Recognition of an oxidoreductase dimerisation domain by a minibinder

The starting design was a 70-residue minibinder directed at a pyridine nucleotide-disulphide oxidoreductase dimerisation domain-containing protein from Alphaproteobacteria. All structures and binding changes described here came from computer modelling, and none was measured.

Target sequence: MRKKKKFNYYNIPTAVFSYPNYAFVGFSEHEAKKKFTQVEVFKSTFTPLKYSMSKIKSKVFIKLIVSGKQQKIRGIHYIGENAAEIIQGFSVAVVNGLTKKQLDRTLGIHPTSAEEIVTLKNKQY

Starting design: MDPQERAISYMENGFDMKVVTVKSRAAGRAAARRYARENRAEVERVEVLVAPNDRDPTTLIARIFYLAKQ

Predicted structure:
Amino acid sequence: MRKKKKFNYYNIPTAVFSYPNYAFVGFSEHEAKKKFTQVEVFKSTFTPLKYSMSKIKSKVFIKLIVSGKQQKIRGIHYIGENAAEIIQGFSVAVVNGLTKKQLDRTLGIHPTSAEEIVTLKNKQY
Amino acid sequence: MDPQERAISYMENGFDMKVVTVKSRAAGRAAARRYARENRAEVERVEVLVAPNDRDPTTLIARIFYLAKQ
């Protein structure tokens, strides 16, 4: 009948190898809002630092979804270069139930695009 | 238009993106209708493209941009 059993399919990190590159783990924003209470969404769109001094307009988009009073991470979505590798690393956090507070205590590696995920301290809407 | 800019614009404006492998362009629209029904979503756009993989350069994907129904 329903089979939310052996695998939590929302914890499977997934990459799409098209242009644009896209990867994610966990719930979409709308799936989370249907399943959890107190859902908050954090977004950032930026130009990777290595391109900021050039005419390259390649951008990255990140969406972080949390729920509840503890702000448990329910999903991370990444559009842009290196999406698959970055989401593979951060999937450990989602699978293991990390909170946004714990995520934000993580020091970022500067300069990387991935550090933006641990620096999303203000809501982007 | 640049597909990356379009996808980011949708996601910034509150859409989510679902990607599924499909056998044809028509199957892409059918997948979107099924997704909308099963998830109570309103689909705004479906894009079907060739997304080559390791062994199959003709693999098609459908990118489904959607909002949840209230």

The binder's first helix ran from target Tyr19 and Pro20 across a nonpolar patch formed by Phe61 and Ile79. Its first strand lay over target Val16 and Tyr22, with binder Asp16 beside target Ser28, Glu29 and His30. Its third strand reached target Pro20 and His30. Each candidate carried mutations in the parent, the best binder up to that point.

Candidate 1. M17P and Y35F were made together. Met17, in the first strand, had rested on target Tyr22 and Ile79, while Tyr35, in the second helix, had hydrogen-bonded to target Glu31. For binding to the target, the pair was predicted to be highly beneficial, and both were carried forward. Pro17 kept the Tyr22 contact, Phe35 had no steady partner, and binder Met11 gained contacts with target Tyr22, Lys63 and His77. The compact proline may have made room for Met11, although neither mutation was tested alone.

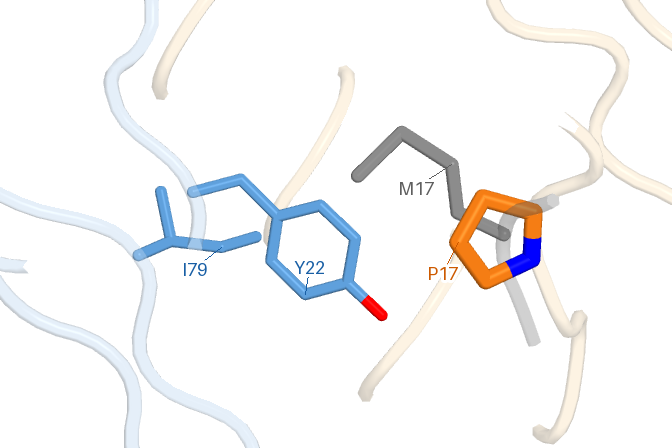
M17P near target Tyr22 and Ile79, with the old side chain gray, the new one orange and target residues blue. Dashes in these pictures mark polar contacts in a single prediction; the description keeps to bonds found in a majority of the models.

Candidate 2. F15K replaced a loop phenylalanine that only grazed target Lys63. When it was introduced, the predicted complex was much weaker, and no reliable pose emerged. So marginal a contact does not explain the loss; the ring may have supported the binder's own loop.

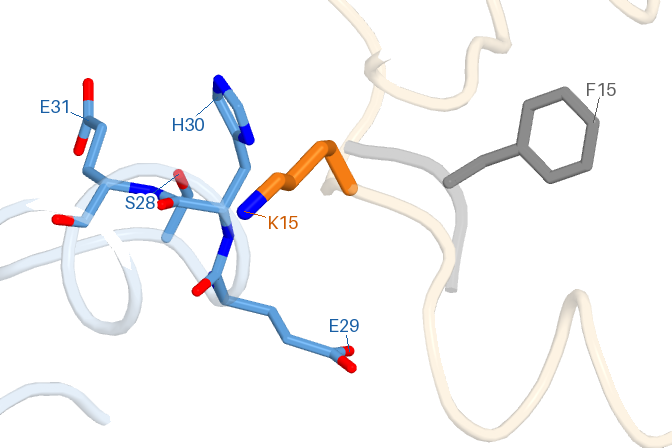
F15K laid onto the parent's pose, near target Ser28, Glu29, His30 and Glu31.

Candidate 3. N53H altered a loop residue in glancing contact with target Phe17. Predicted binding was essentially unchanged, and the parent stayed. His53 merely brushed target Phe17 and Ser18, suggesting that this peripheral position contributed little with either side chain.

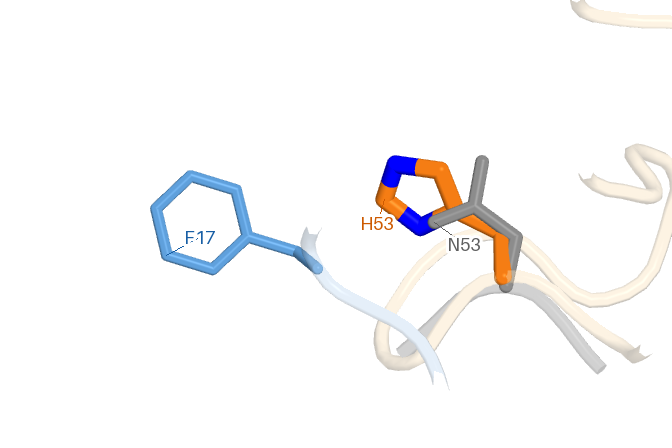
N53H beside target Phe17.

Candidate 4. Q4E and I8L changed the first helix. Gln4 had touched target Tyr19, Pro20 and Ile79 and hydrogen-bonded to Ser58 and the Lys59 backbone; Ile8 had lain against target Thr45, Lys59, Phe61 and Ile79. The pair was predicted to be very harmful to binding. The binder took a different pose, with Glu4 on target Phe61 and Leu8 on Phe61 and Ile79. Glutamate lacks glutamine's hydrogen-bond donor, which may have unseated the helix, though leucine's different branching could also have contributed.

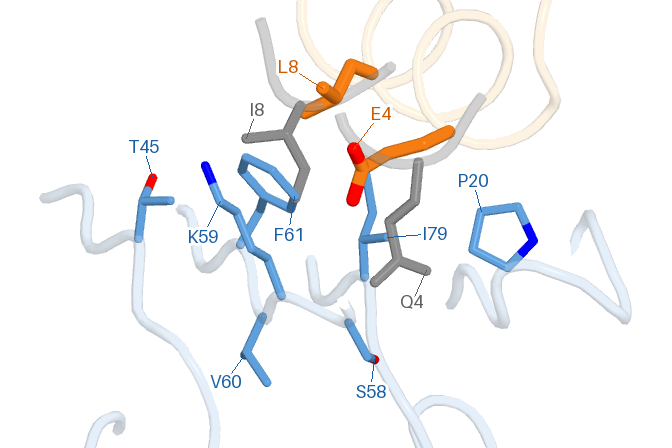
Q4E and I8L among target Pro20, Ser58, Lys59, Phe61 and Ile79.

Candidate 5. This combined E5R, D54Q and Y66W. Glu5, in the first helix, had no steady partner; loop residue Asp54 lay against target Phe17, their backbones hydrogen-bonded; and Tyr66, in the third strand, rested on target His30. With these mutations the modelled complex was tighter, and it became the parent. Gln54 kept the Phe17 interactions and reached target Ser18, hydrogen-bonding to its backbone. Trp66 stayed on His30, and Arg5 skimmed target Lys57. The longer, neutral glutamine plausibly helped, but its share was not isolated.

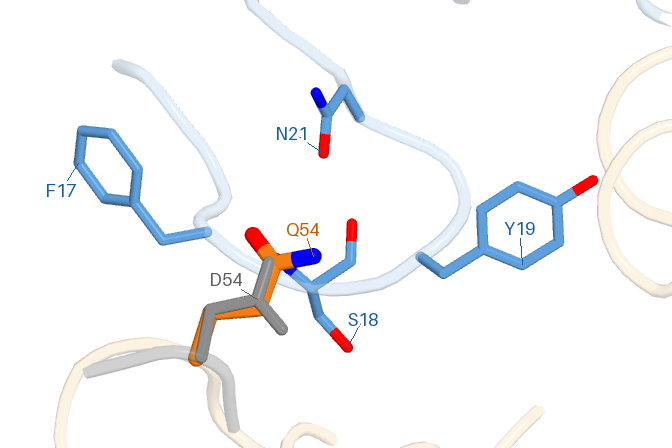
D54Q beside target Phe17, Ser18, Tyr19 and Asn21.

Candidate 6. Q54H, R55G and R63K came together. Gln54 had engaged target Phe17 and Ser18, and its neighbour Arg55 had leaned on Phe17. Arg63, in the third strand, had touched target Pro20 and hydrogen-bonded to the backbone from Ser18 to Pro20. Computed binding fell far below the parent's. The pose shifted, His54 and Gly55 made no lasting contact, and Lys63 of the binder met target Thr14. Releasing the target's Phe17 loop from several sides was the likely cost.

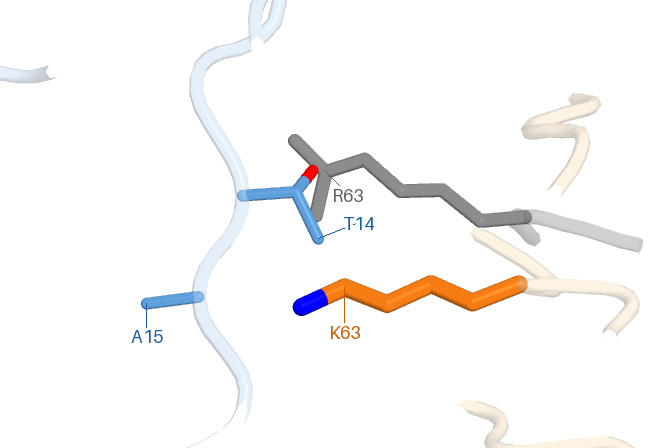
R63K near target Thr14 and Ala15, with the parent laid onto the new pose.

Candidate 7. The mutations were D2E, I8W and R63S. Asp2, near the amino terminus, had hydrogen-bonded to target Tyr19, Ile8 had covered the target's Phe61 patch, and Arg63 had held its Ser18 to Pro20 backbone. For binding, the set was predicted to be strongly harmful. Glu2 lost Tyr19, Trp8 exchanged target Thr45 for Ser58, and Ser63 met target Tyr22 instead of the loop. Binder Gln4 also lost target Lys59, perhaps because the bulky tryptophan displaced the helix.

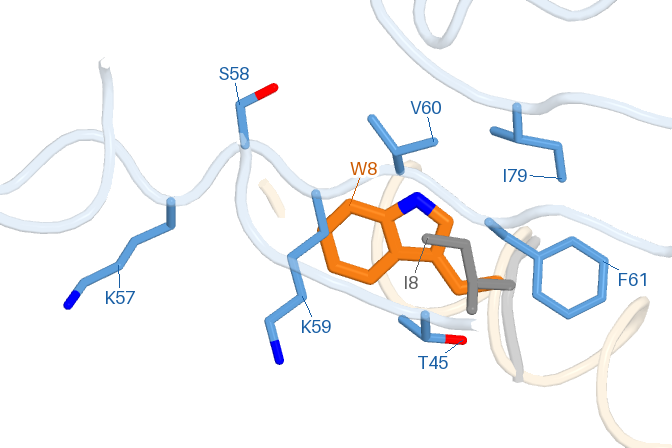
I8W among target Thr45, Ser58, Lys59, Phe61 and Ile79.

Candidate 8. E12L was paired with P17A. Glu12, in the first helix, had hydrogen-bonded to target Thr45 and, through its backbone, to Lys43, while touching Phe61. Pro17 had sat on target Tyr22. When both were introduced, predicted binding was far weaker, with no dependable placement of the binder. Leucine's side chain cannot hydrogen-bond, and alanine lacks proline's rigid ring; either may have mattered.

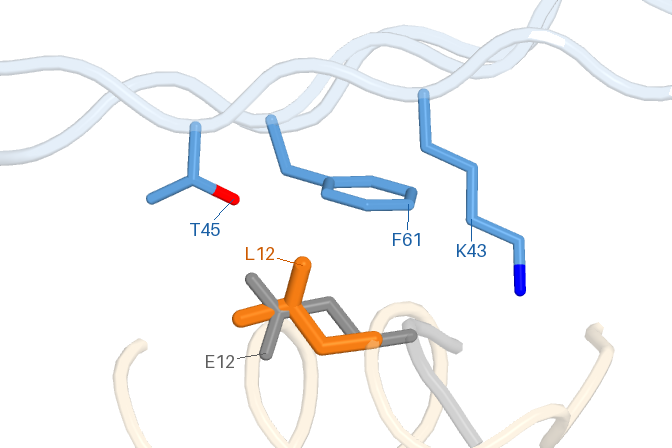
E12L near target Lys43, Thr45 and Phe61.

Candidate 9. Q4H and P17F put aromatic rings in place of Gln4, which lay among target Tyr19, Pro20 and Lys59, and Pro17, which met target Tyr22. Predicted binding weakened greatly relative to the parent, and the pose was uncertain. Histidine may have missed glutamine's hydrogen bond to the Lys59 backbone, or phenylalanine may have crowded Tyr22.

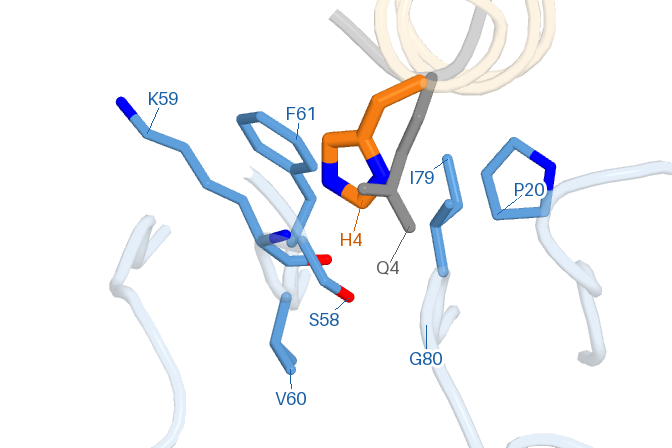
Q4H near target Pro20, Ser58, Lys59, Phe61 and Ile79.

Candidate 10. D16T accompanied E42W. Asp16 had hydrogen-bonded to target Ser28 and the backbone of Glu29 and His30, while Glu42, in the second helix, had formed a salt bridge with target Lys34. The pair was predicted to be very damaging to binding, and the model found no convincing arrangement. Two carboxylates were lost at once. Aspartate is well suited to accepting hydrogen bonds from backbone amides, which probably offset the nearby negative charge of Glu29.

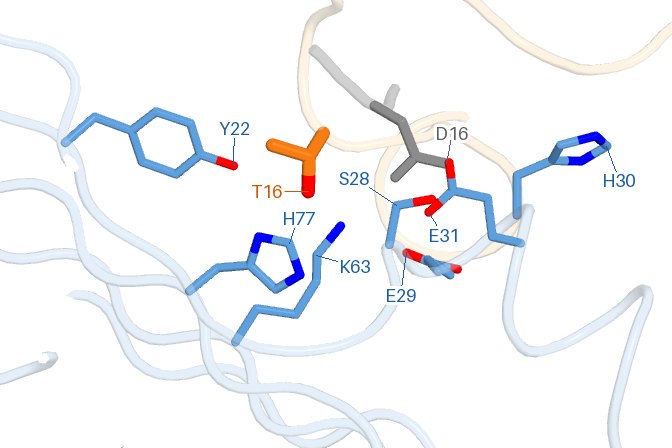
D16T laid onto the parent's pose, near target Ser28, Glu29, His30 and Lys63.

Candidate 11. M11I changed a first-helix residue nestled among target Tyr22, Phe61, His77 and Ile79. With isoleucine there, the modelled complex was much weaker. Ile11 kept the other contacts but no longer reached His77, and binder Asp16 lost its hold on target Glu29. The pocket apparently suited a long, flexible side chain better than a shorter, branched one.

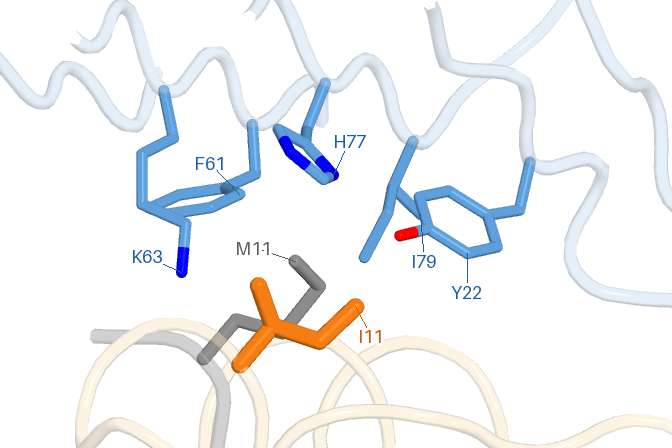
M11I among target Tyr22, Phe61, Lys63, His77 and Ile79.

Candidate 12. I8V, F15Q and R63E altered, respectively, the residue on the target's Phe61 patch, the one grazing its Lys63, and the one bonded to its Ser18 to Pro20 backbone. Computed binding dropped sharply from the parent's. The smaller Val8 lost target Thr45 and Lys59, Gln15 had no steady contact, and Glu63 touched only target Val16. A carboxylate cannot donate hydrogen bonds to backbone carbonyls, which was one plausible cause among several.

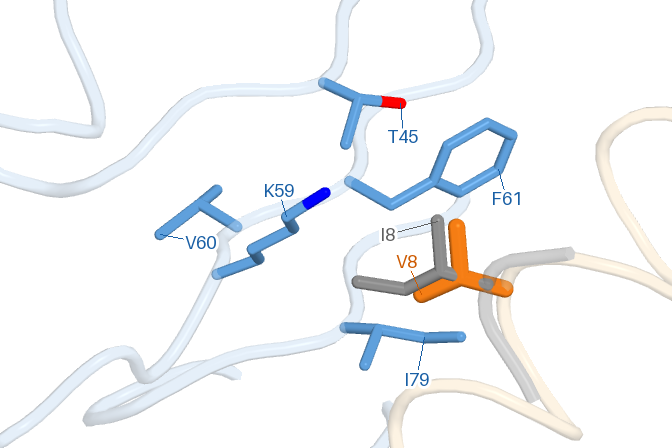
I8V near target Thr45, Lys59, Phe61 and Ile79.

Candidate 13. D2S shortened and neutralised the residue that hydrogen-bonded to target Tyr19. For binding, it was predicted to be severely harmful, leaving no trustworthy pose. Aspartate may have both held the tyrosine and stabilised the start of the binder's helix, although that contact alone hardly explains so large an effect.

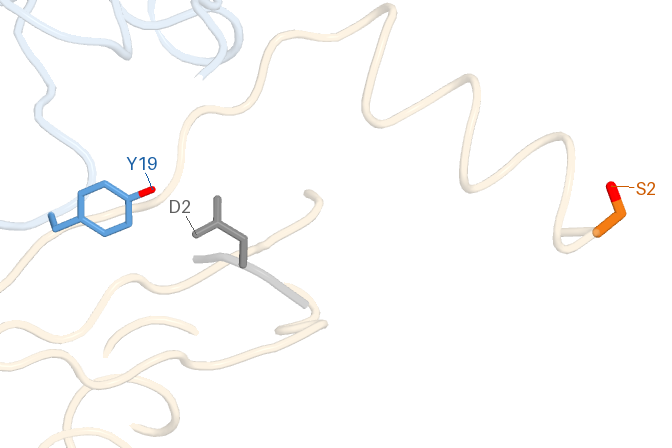
D2S laid onto the parent's pose, beside target Tyr19.

Candidate 14. I8L, E12D and D16N were conservative changes to residues facing target Phe61, Thr45 and the Ser28 to His30 segment, respectively. When they were introduced, the predicted complex was far weaker and could not be placed with confidence. Altered branching, shorter reach and lost charge could each have contributed, so chemical similarity offered no protection.

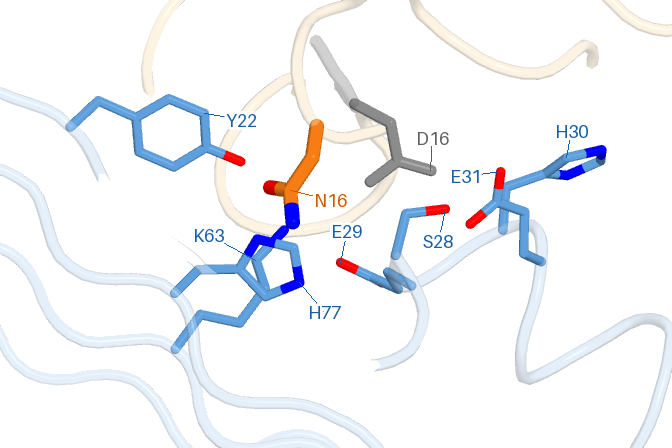
D16N laid onto the parent's pose, near target Ser28, Glu29, His30 and Lys63.

Candidate 15. D16A and Q54L replaced the polar side chains that hydrogen-bonded to target Ser28 to His30 and to target Ser18, respectively. Predicted binding was greatly weakened relative to the parent, and the binder's position was unresolved. Neither new side chain can hydrogen-bond, which probably loosened both attachments.

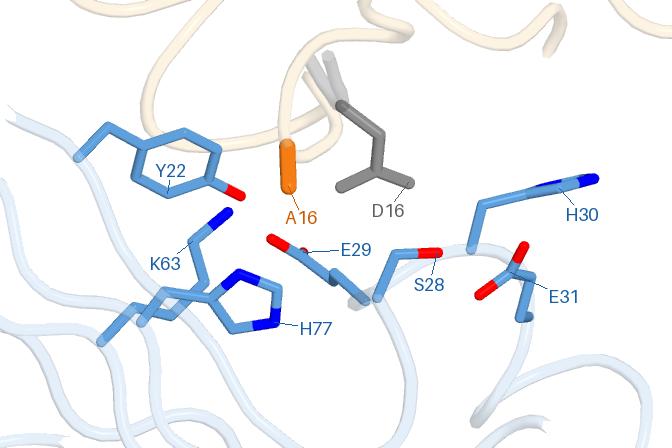
D16A laid onto the parent's pose, near target Ser28, Glu29, His30 and Lys63.

Candidate 16. R63F exchanged the arginine that touched target Pro20 and bonded to the Ser18 to Pro20 backbone for an aromatic ring. For binding to the target, it was predicted to be beneficial, and it was kept. Phe63 gave up those hydrogen bonds but lay against target Val16, Ser18, Pro20 and Tyr22, while binder Gln4 gained a bond to the target's Asn21 backbone. Covering this largely nonpolar surface apparently repaid the loss. Lysine, serine and glutamate, each tried alongside other mutations, had offered neither arginine's bonds nor such coverage.

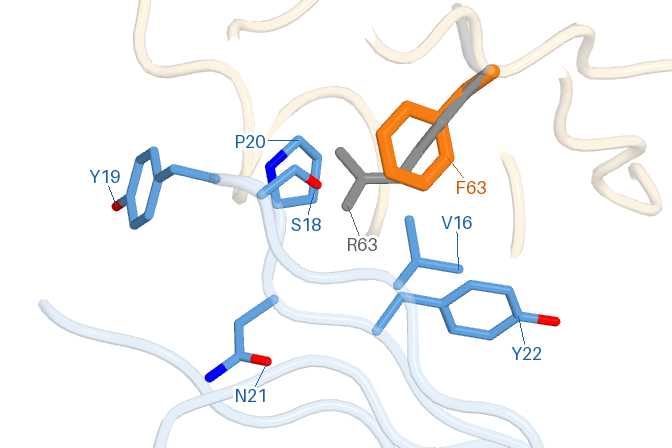
R63F among target Val16, Ser18, Tyr19, Pro20, Asn21 and Tyr22.

Candidate 16 was the best design overall, carrying E5R, M17P, Y35F, D54Q, R63F and Y66W. Its interface was modelled with confidence, and its predicted binding far exceeded that of the starting design.

Final design: MDPQRRAISYMENGFDPKVVTVKSRAAGRAAARRFARENRAEVERVEVLVAPNQRDPTTLIAFIFWLAKQ

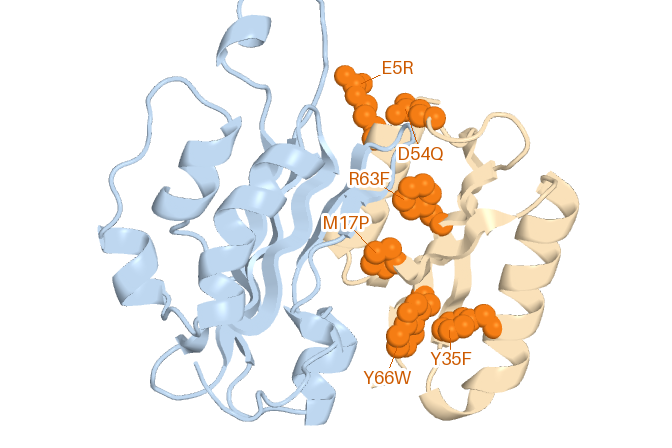
The final complex, with the target pale blue, the binder pale orange and side chains that differ from the start as orange spheres.

The predictions favoured a closely fitted nonpolar centre. Binder Ile8 covered target Phe61 and Ile79, the unbranched Met11 reached His77, the compact Pro17 met Tyr22, and the aromatic Phe63 spanned Val16 to Tyr22. Around this centre they favoured well-placed polar groups: binder Asp2 at target Tyr19, Gln4 at the Lys59 backbone, Glu12 at Thr45, Asp16 at Ser28 to His30, and Gln54 at Ser18.

The clearest changes to avoid, each predicted to weaken binding on its own, were serine at binder position 2, isoleucine at 11 and lysine at 15. Replacements of binder Gln4, Ile8, Glu12, Asp16 and Pro17 also fared poorly, but only in combinations, so their individual importance remained uncertain.